# A nanobody on the helical face of a Fur family protein

The surface this nanobody covers is made of two stretches of helix and the loop between them. It mixes aromatic and aliphatic side chains with a few charged and polar ones, and it belongs to a ferric uptake regulator (Fur) family protein from Dyadobacter. The sequence used here may be just one domain of that protein.

Target: MSIEEQILLYFDENNLRRSSKKILVAKYLTAYQTEVAAETLWIMIRQKRMNISIASVYQALKWLVDLGYATKILKGRKTLYQIKETTPLSN

Starting nanobody: QVQLVESGGGLVQAGGSLRLSCAASGFTSSRRVTWWYRQAPGKEREWVAAILTTDGSTWYADSVKGRFTISRDNAKNTVYLQMNSLKPEDTAVYYCNVAEFYDDRSVKEYWGQGTQVTVSA

Computed backbone of the complex, before any changes:
Amino acid sequence: MSIEEQILLYFDENNLRRSSKKILVAKYLTAYQTEVAAETLWIMIRQKRMNISIASVYQALKWLVDLGYATKILKGRKTLYQIKETTPLSN
Amino acid sequence: QVQLVESGGGLVQAGGSLRLSCAASGFTSSRRVTWWYRQAPGKEREWVAAILTTDGSTWYADSVKGRFTISRDNAKNTVYLQMNSLKPEDTAVYYCNVAEFYDDRSVKEYWGQGTQVTVSA
């Protein structure tokens, strides 16, 4: 199950309205595949969605970290984020 | 009071060059992101380039990579877009957009009024 699918399931299972901003941030973070600063992610997302705020990006990143979908990484004074690779499938 | 003044647009033949400026005043923070966007007649506004003023990191749309260069002069509070090897497809109104950070999660955004760039065949 992809991270996008897990997030959609999370909204459904908790009877929450789906947040297009949180889904979009998760999608871009997943596509980046390495650690990335919130500002960089915000700048990239604005290529597609000019109206997304930096506050929404930080809020989505905090949400992803709090739920365990992403990791917050400190490198010197920089804060970076990376999607967690979850591999629930085993044979 | 924040003001953005765009300049440098004009008419140029294909293969030519122009340098756009986005001069800013009235900001209270040095931490800003500047974008250049453009909008051709009948098309949606599209992203062209971005610069983060604190470390000078830059990003470009694929359609302009290698031809356009975004740069900054922090002493003059001005961001430039050097446009080389211009094509008729680059014809558009070019807008600067600035986001000024007040803290990690708070920005205020400003748009310029736009400057026309016309590239003749």

Numbering runs sequentially along each chain, with no antibody scheme applied. On the target, the first helix presents E39, T40, W42, I43, R46 and Q47, the loop carries M50, and the second helix offers I54, A55, Y58 and Q59. The starting binder meets this face with all three CDRs and part of its framework, forming salt bridges from its R31 to E39 and from its E109 to R46.

Every structure and every verdict on binding here comes from computation, and none from measurement. Each trial makes one or more swaps in the incumbent, the best design so far, and is judged against it.

## The CDRs across both helices

Trial 1 is V107S, at a CDR3 valine that rests against the target's I54. The predicted effect is positive, and the variant becomes the incumbent. Serine only grazes I54, but contacts appear elsewhere: the binder's W35 and Y37 hydrogen-bond to the target backbone at I43 and R46 respectively, and its W59 reaches M44. A smaller side chain may let the nanobody settle better against the first helix.

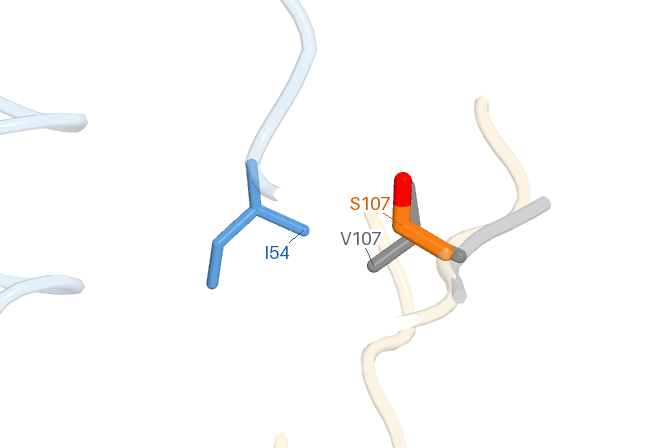
V107S beside the target's I54, with the old side chain in gray, the new one in orange and the target in blue. Each close-up shows one of several predicted models, with close polar atoms joined by dashes; the discussion ignores those that don't recur across predictions.

In trial 2, L52F replaces a CDR2 leucine that lies against the target's I43. The variant is expected to be a much weaker binder. It cannot be placed reliably on the target, so there are no new contacts to read. A rigid ring may be hard to accommodate with the binder in this orientation.

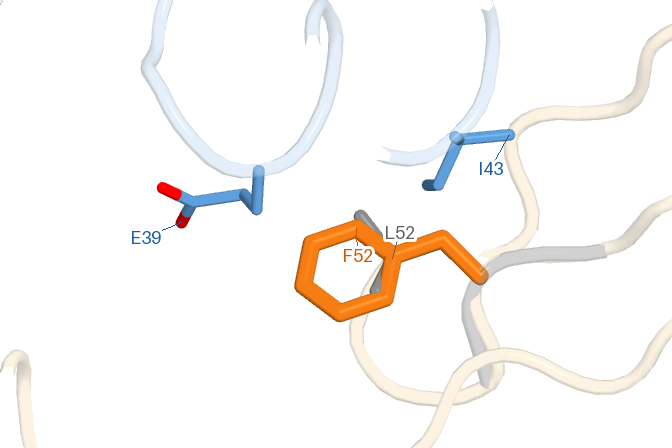
L52F laid onto the earlier design's pose, with the target's E39 and I43.

Trial 3 tries R105Q, where the CDR3 arginine leans on the target's Y58. The predicted effect is negative. Glutamine still meets Y58, but the backbone hydrogen bonds from trial 1 disappear, as does the contact between the binder's R45 and the target's M50. Position 105 seems to influence how distant parts of the binder sit.

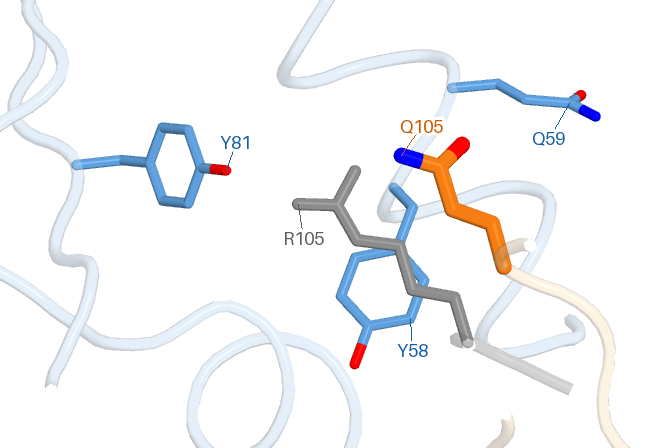
R105Q near the target's Y58, Q59 and Y81.

Trial 4 combines N97D/S107R in CDR3. N97 hydrogen-bonds to the target's R46, while S107 skims I54. The predicted effect is strongly negative, and no dependable binding pose emerges. Aspartate looks like a natural partner for R46, but the binder's E109 already pairs with it, and arginine adds bulk where a smaller residue has just helped. Either swap could be responsible.

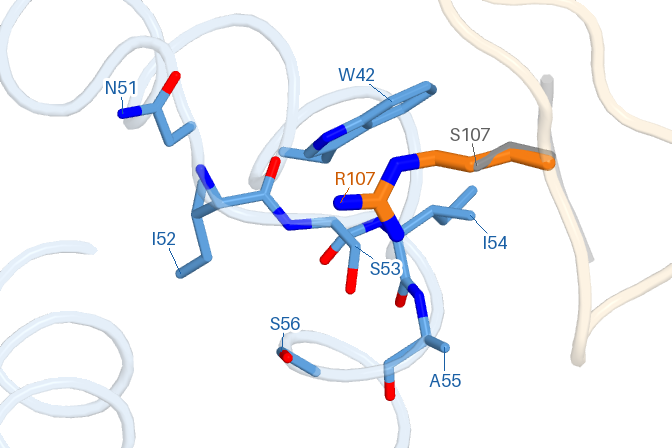
S107R laid onto the earlier design's pose, with the target's W42 and the stretch from N51 to S56.

## Around I43 and Y58

A50E, in trial 5, changes a CDR2 alanine at the edge of contact with the target's I43. A far weaker binder is expected, and its position on the target is unresolved. Glutamate probably brings too much length and charge to a spot beside a hydrocarbon side chain.

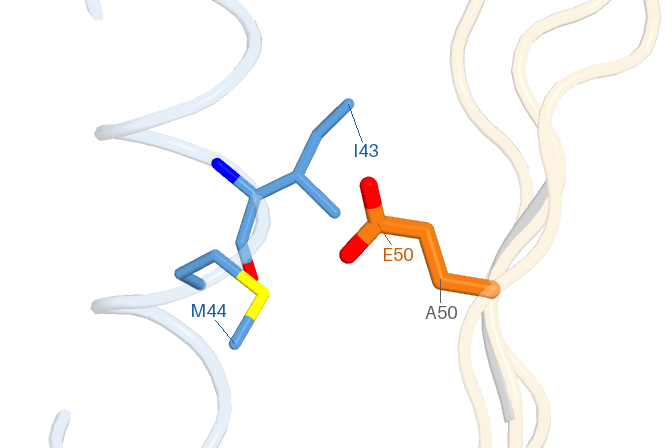
A50E laid onto the earlier design's pose, next to the target's I43 and M44.

Trial 6 moves to CDR1 with V33F, at a valine that sits against the target's I43. Here the predicted effect is large and negative. With no trustworthy pose to inspect, the reason is an inference: phenylalanine keeps the nonpolar character but may not fit the space.

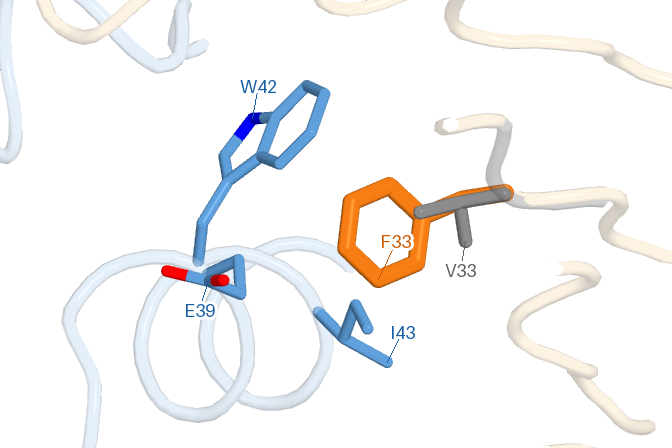
V33F laid onto the earlier design's pose, with the target's E39, W42 and I43.

Trial 7, R105V, returns to the arginine on the target's Y58. This variant is expected to be a weaker binder than the incumbent. Valine hardly reaches Y58. The binder's Y37 gains a hydrogen bond to the R46 side chain, but the same backbone bonds and M50 contact are lost as with glutamine. Neither replacement appears to support this seating as arginine does.

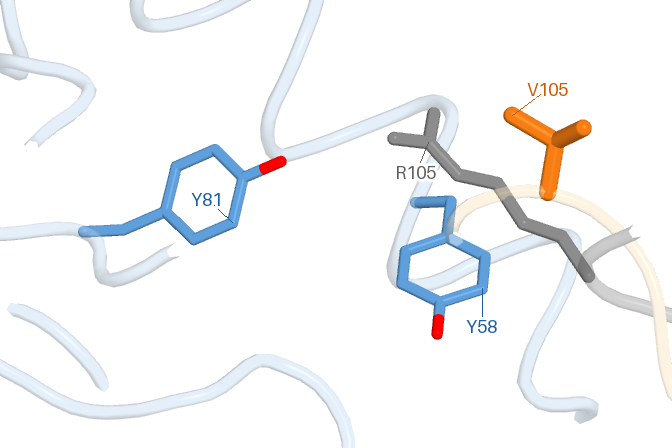
R105V with the target's Y58 and Y81.

In trial 8, V33D puts an acid in place of the valine touching the target's I43. The predicted effect is again strongly negative, with no credible placement of the binder. Stripping water from a carboxylate is costly when it has no polar partner. Taken with V33F, this suggests that position 33 needs to be both compact and nonpolar.

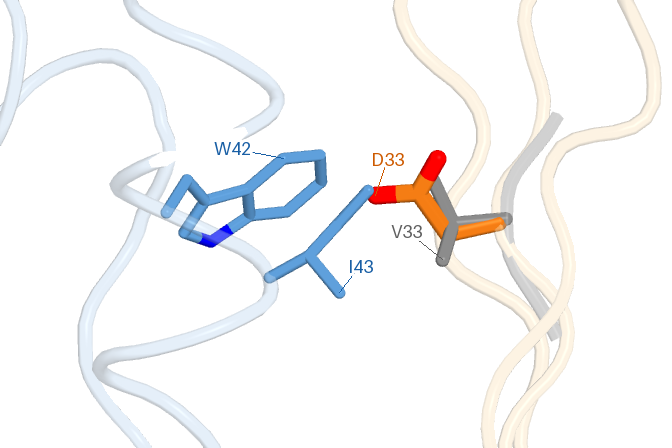
V33D laid onto the earlier design's pose, beside the target's W42 and I43.

Trial 9 pairs L52E/R105K, altering the binder's contacts with I43 and Y58 together. The pair is expected to make a much weaker binder, and the complex has no well-defined arrangement. Lysine preserves the charge at 105, while glutamate puts a new one near I43 and the acidic E39. That makes L52E a plausible suspect, though the trial cannot separate the two.

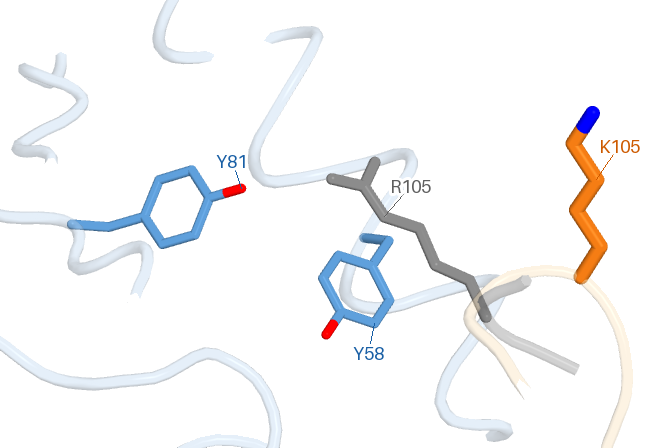
R105K laid onto the earlier design's pose, near the target's Y58 and Y81.

Trial 10 shortens the leucine against the target's I43 with L52V. The predicted effect is heavily negative, and the pose is again uncertain. Being hydrophobic is apparently not enough here; leucine's reach and shape may matter too.

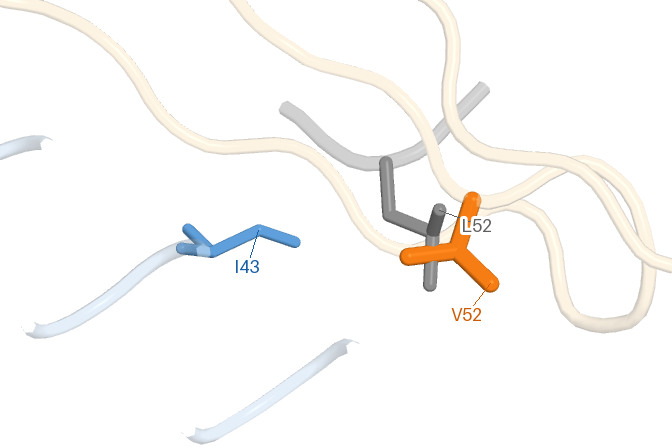
L52V next to the target's I43.

With L52N, trial 11 gives the same I43 contact a polar side chain of roughly leucine's shape. A weaker binder is expected, though the drop is smaller than with phenylalanine or valine. This pose is also unreliable, so it can only be guessed that similar shape makes up for part of the lost nonpolar contact.

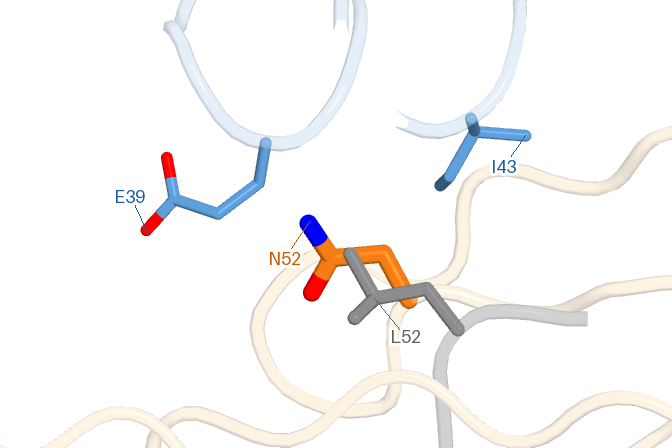
L52N with the target's E39 and I43.

## CDR3 and the rim of the interface

Trial 12 makes two CDR3 swaps, F101L/R105P. In the incumbent, F101 lies against the target's E39, W42 and I54, and R105 against Y58. The predicted effect is positive, and this design takes over as the incumbent.

The binder now sits differently. L101 keeps E39 and I54 but leaves W42, while P105 covers both Y58 and Q59. The binder's Y37 hydrogen-bonds to the R46 side chain and its W47 to the backbone of Q47, though its D103 comes close to the like-charged E39. The contacts gained in trial 1 are gone, so their loss need not be costly in a new pose. Proline may stiffen the loop and leucine may give it room to move, but neither swap can be credited alone.

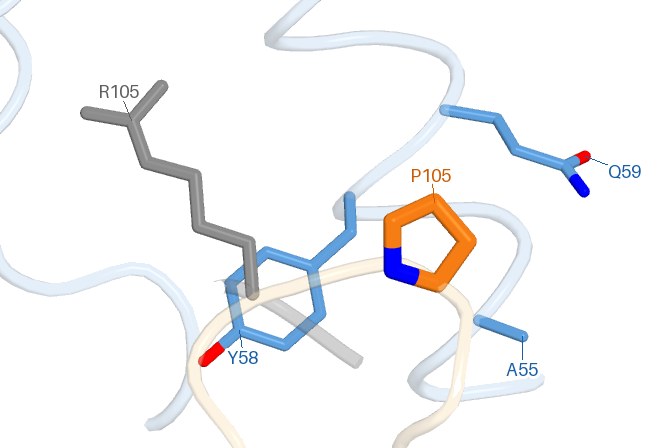
R105P with the target's A55, Y58 and Q59, the old binder laid onto the new pose.

Trial 13 repeats L52F in this setting, where the leucine now touches the target's E39. The predicted effect is negative, although less severe than in trial 2. Phenylalanine also rests on E39 and finds no new partner. The contacts do not explain the drop.

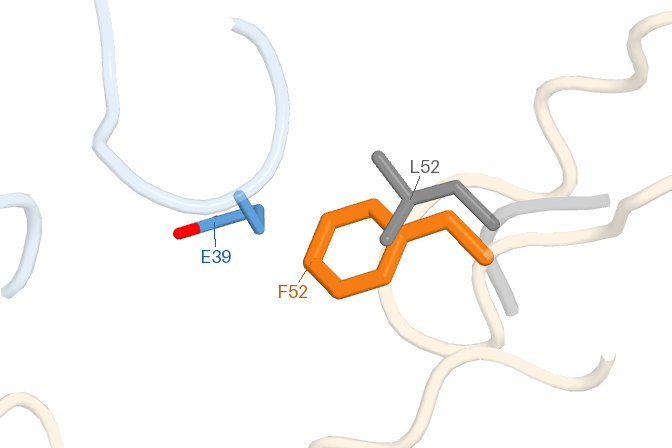
L52F beside the target's E39.

Trial 14 is K108R, at a CDR3 lysine that only brushes the target's I54. The variant is expected to be a weaker binder. Arginine makes no lasting contact, and the nanobody repositions. Its N97 gains a hydrogen bond to R46, L101 meets W42 and W111 meets M50, but V33 leaves W42 and the hydrogen bonds from Y37 and W47 are lost. Even a swap that conserves charge at the rim can apparently disturb the center.

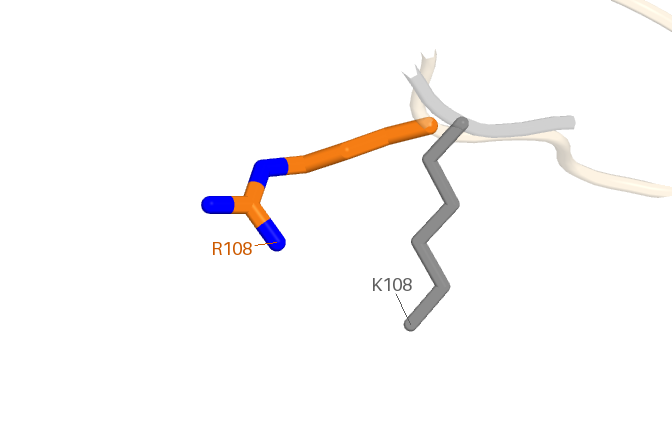
K108R, with the old binder laid onto the new pose and no target residue close enough to draw.

In trial 15, D104Q neutralizes a CDR3 aspartate in marginal contact with the target's Y58. The predicted effect is negative. Glutamine does not hold on to the target. The neighboring D103 moves away from E39, which should help, but loses its hydrogen bond to Y58. The binder's W47 also loses its bond to the Q47 backbone, while W59 regains M44. D104 may serve mainly to shape its loop.

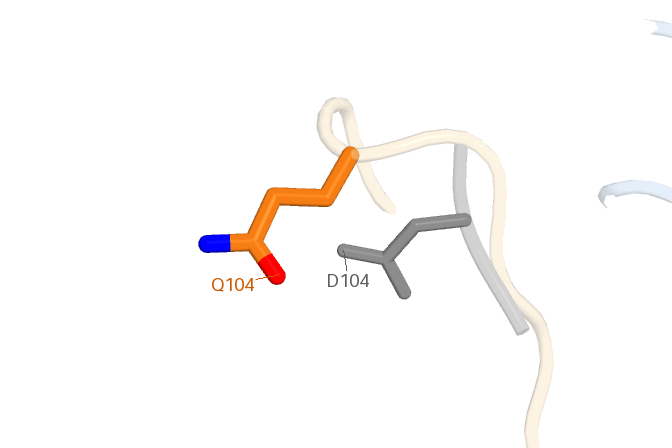
D104Q, with the old binder laid onto the new pose and no target residue within drawing range.

## The center of the first helix

Trial 16, W35S, removes a CDR1 tryptophan that lies across the target's W42, I43 and R46. The result is expected to be a stronger binder, and it becomes the incumbent. Serine has no stable contact of its own, but its neighbors close in: V33 onto the target's E39, Y37 onto R46 and W47 onto I43. Hydrogen bonds from W47 to the Q47 backbone and from E109 to the I54 backbone are given up. The tryptophan may have acted as a spacer, keeping the surrounding residues from fitting closely.

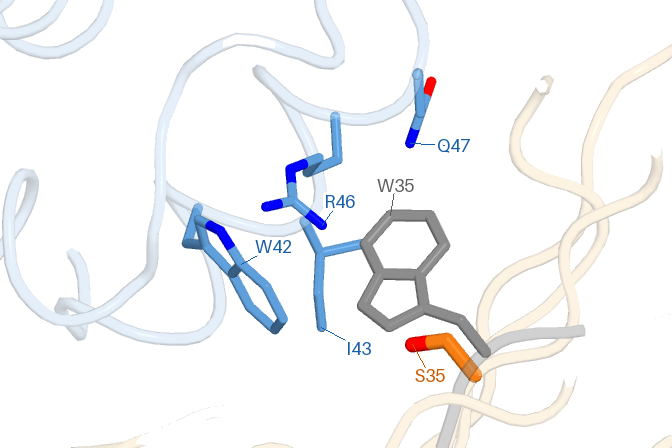
W35S facing the target's W42, I43, R46 and Q47.

Trial 17 combines L52F/K108R. At this point L52 only lightly touches the target's E39, and K108 is similarly loose on I54. The predicted effect is neutral, so the incumbent stays. F52 spreads over E39, T40 and I43, R108 remains peripheral, and the binder's V33 loses W42. Each swap was unfavorable alone before W35S. The altered fit may now leave room for the ring, or the two swaps may offset each other.

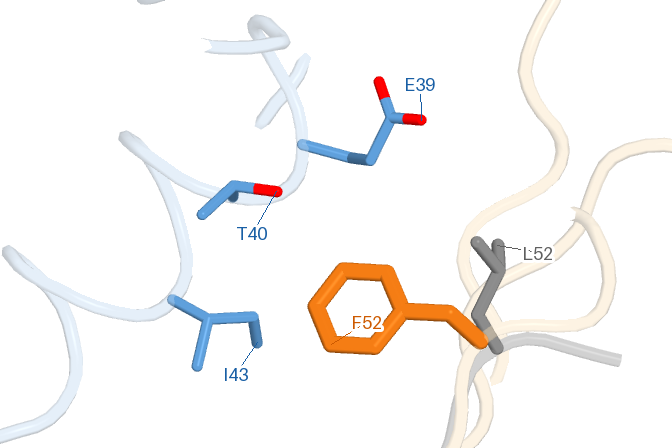
L52F with the target's E39, T40 and I43.

## What this target wants

The best design overall comes from trial 16 and carries W35S/F101L/R105P/V107S. It is expected to be a much stronger binder than the starting nanobody, and its interface is predicted with confidence.

Final nanobody: QVQLVESGGGLVQAGGSLRLSCAASGFTSSRRVTSWYRQAPGKEREWVAAILTTDGSTWYADSVKGRFTISRDNAKNTVYLQMNSLKPEDTAVYYCNVAELYDDPSSKEYWGQGTQVTVSA

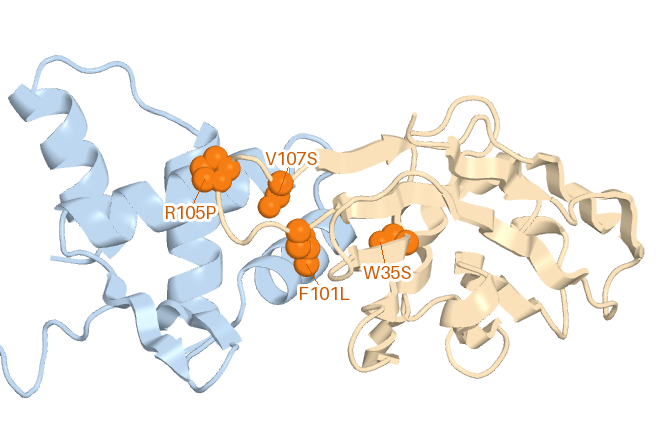
The final complex, with the target in pale blue, the binder in pale orange and the side chains that differ from the start as orange spheres.

On the first helix, the predictions favor a close nonpolar fit. The binder's V33, A50, W47 and W59 surround the target's I43, while V33, A99 and E109 meet W42. Positions 33 and 50 do best small and uncharged, and serine is preferred over tryptophan at 35. No tested replacement improves on leucine at 52.

The target's charges have specific partners in the model. E39 pairs with the binder's R31, and R46 with E109 and the Y37 hydroxyl, while the aromatic Y37 and W111 cover M50. R31, Y37, E109 and W111 are never swapped, so their importance is inferred from the structure alone.

On the second helix, the predictions favor compact CDR3 side chains: serine at 107 against I54 and Y58, and the pairing of L101 on I54 with P105 on Y58 and Q59. The binder's D103 hydrogen-bonds to Y58 despite its closeness to E39, and D104 and K108 are best kept even though they have little direct contact.

The predictions argue against acids near I43, a large ring at 33, and glutamine or valine at 105. They also caution against keeping a bulky residue simply because it touches the target, since here a smaller one can let the rest of the interface fit better.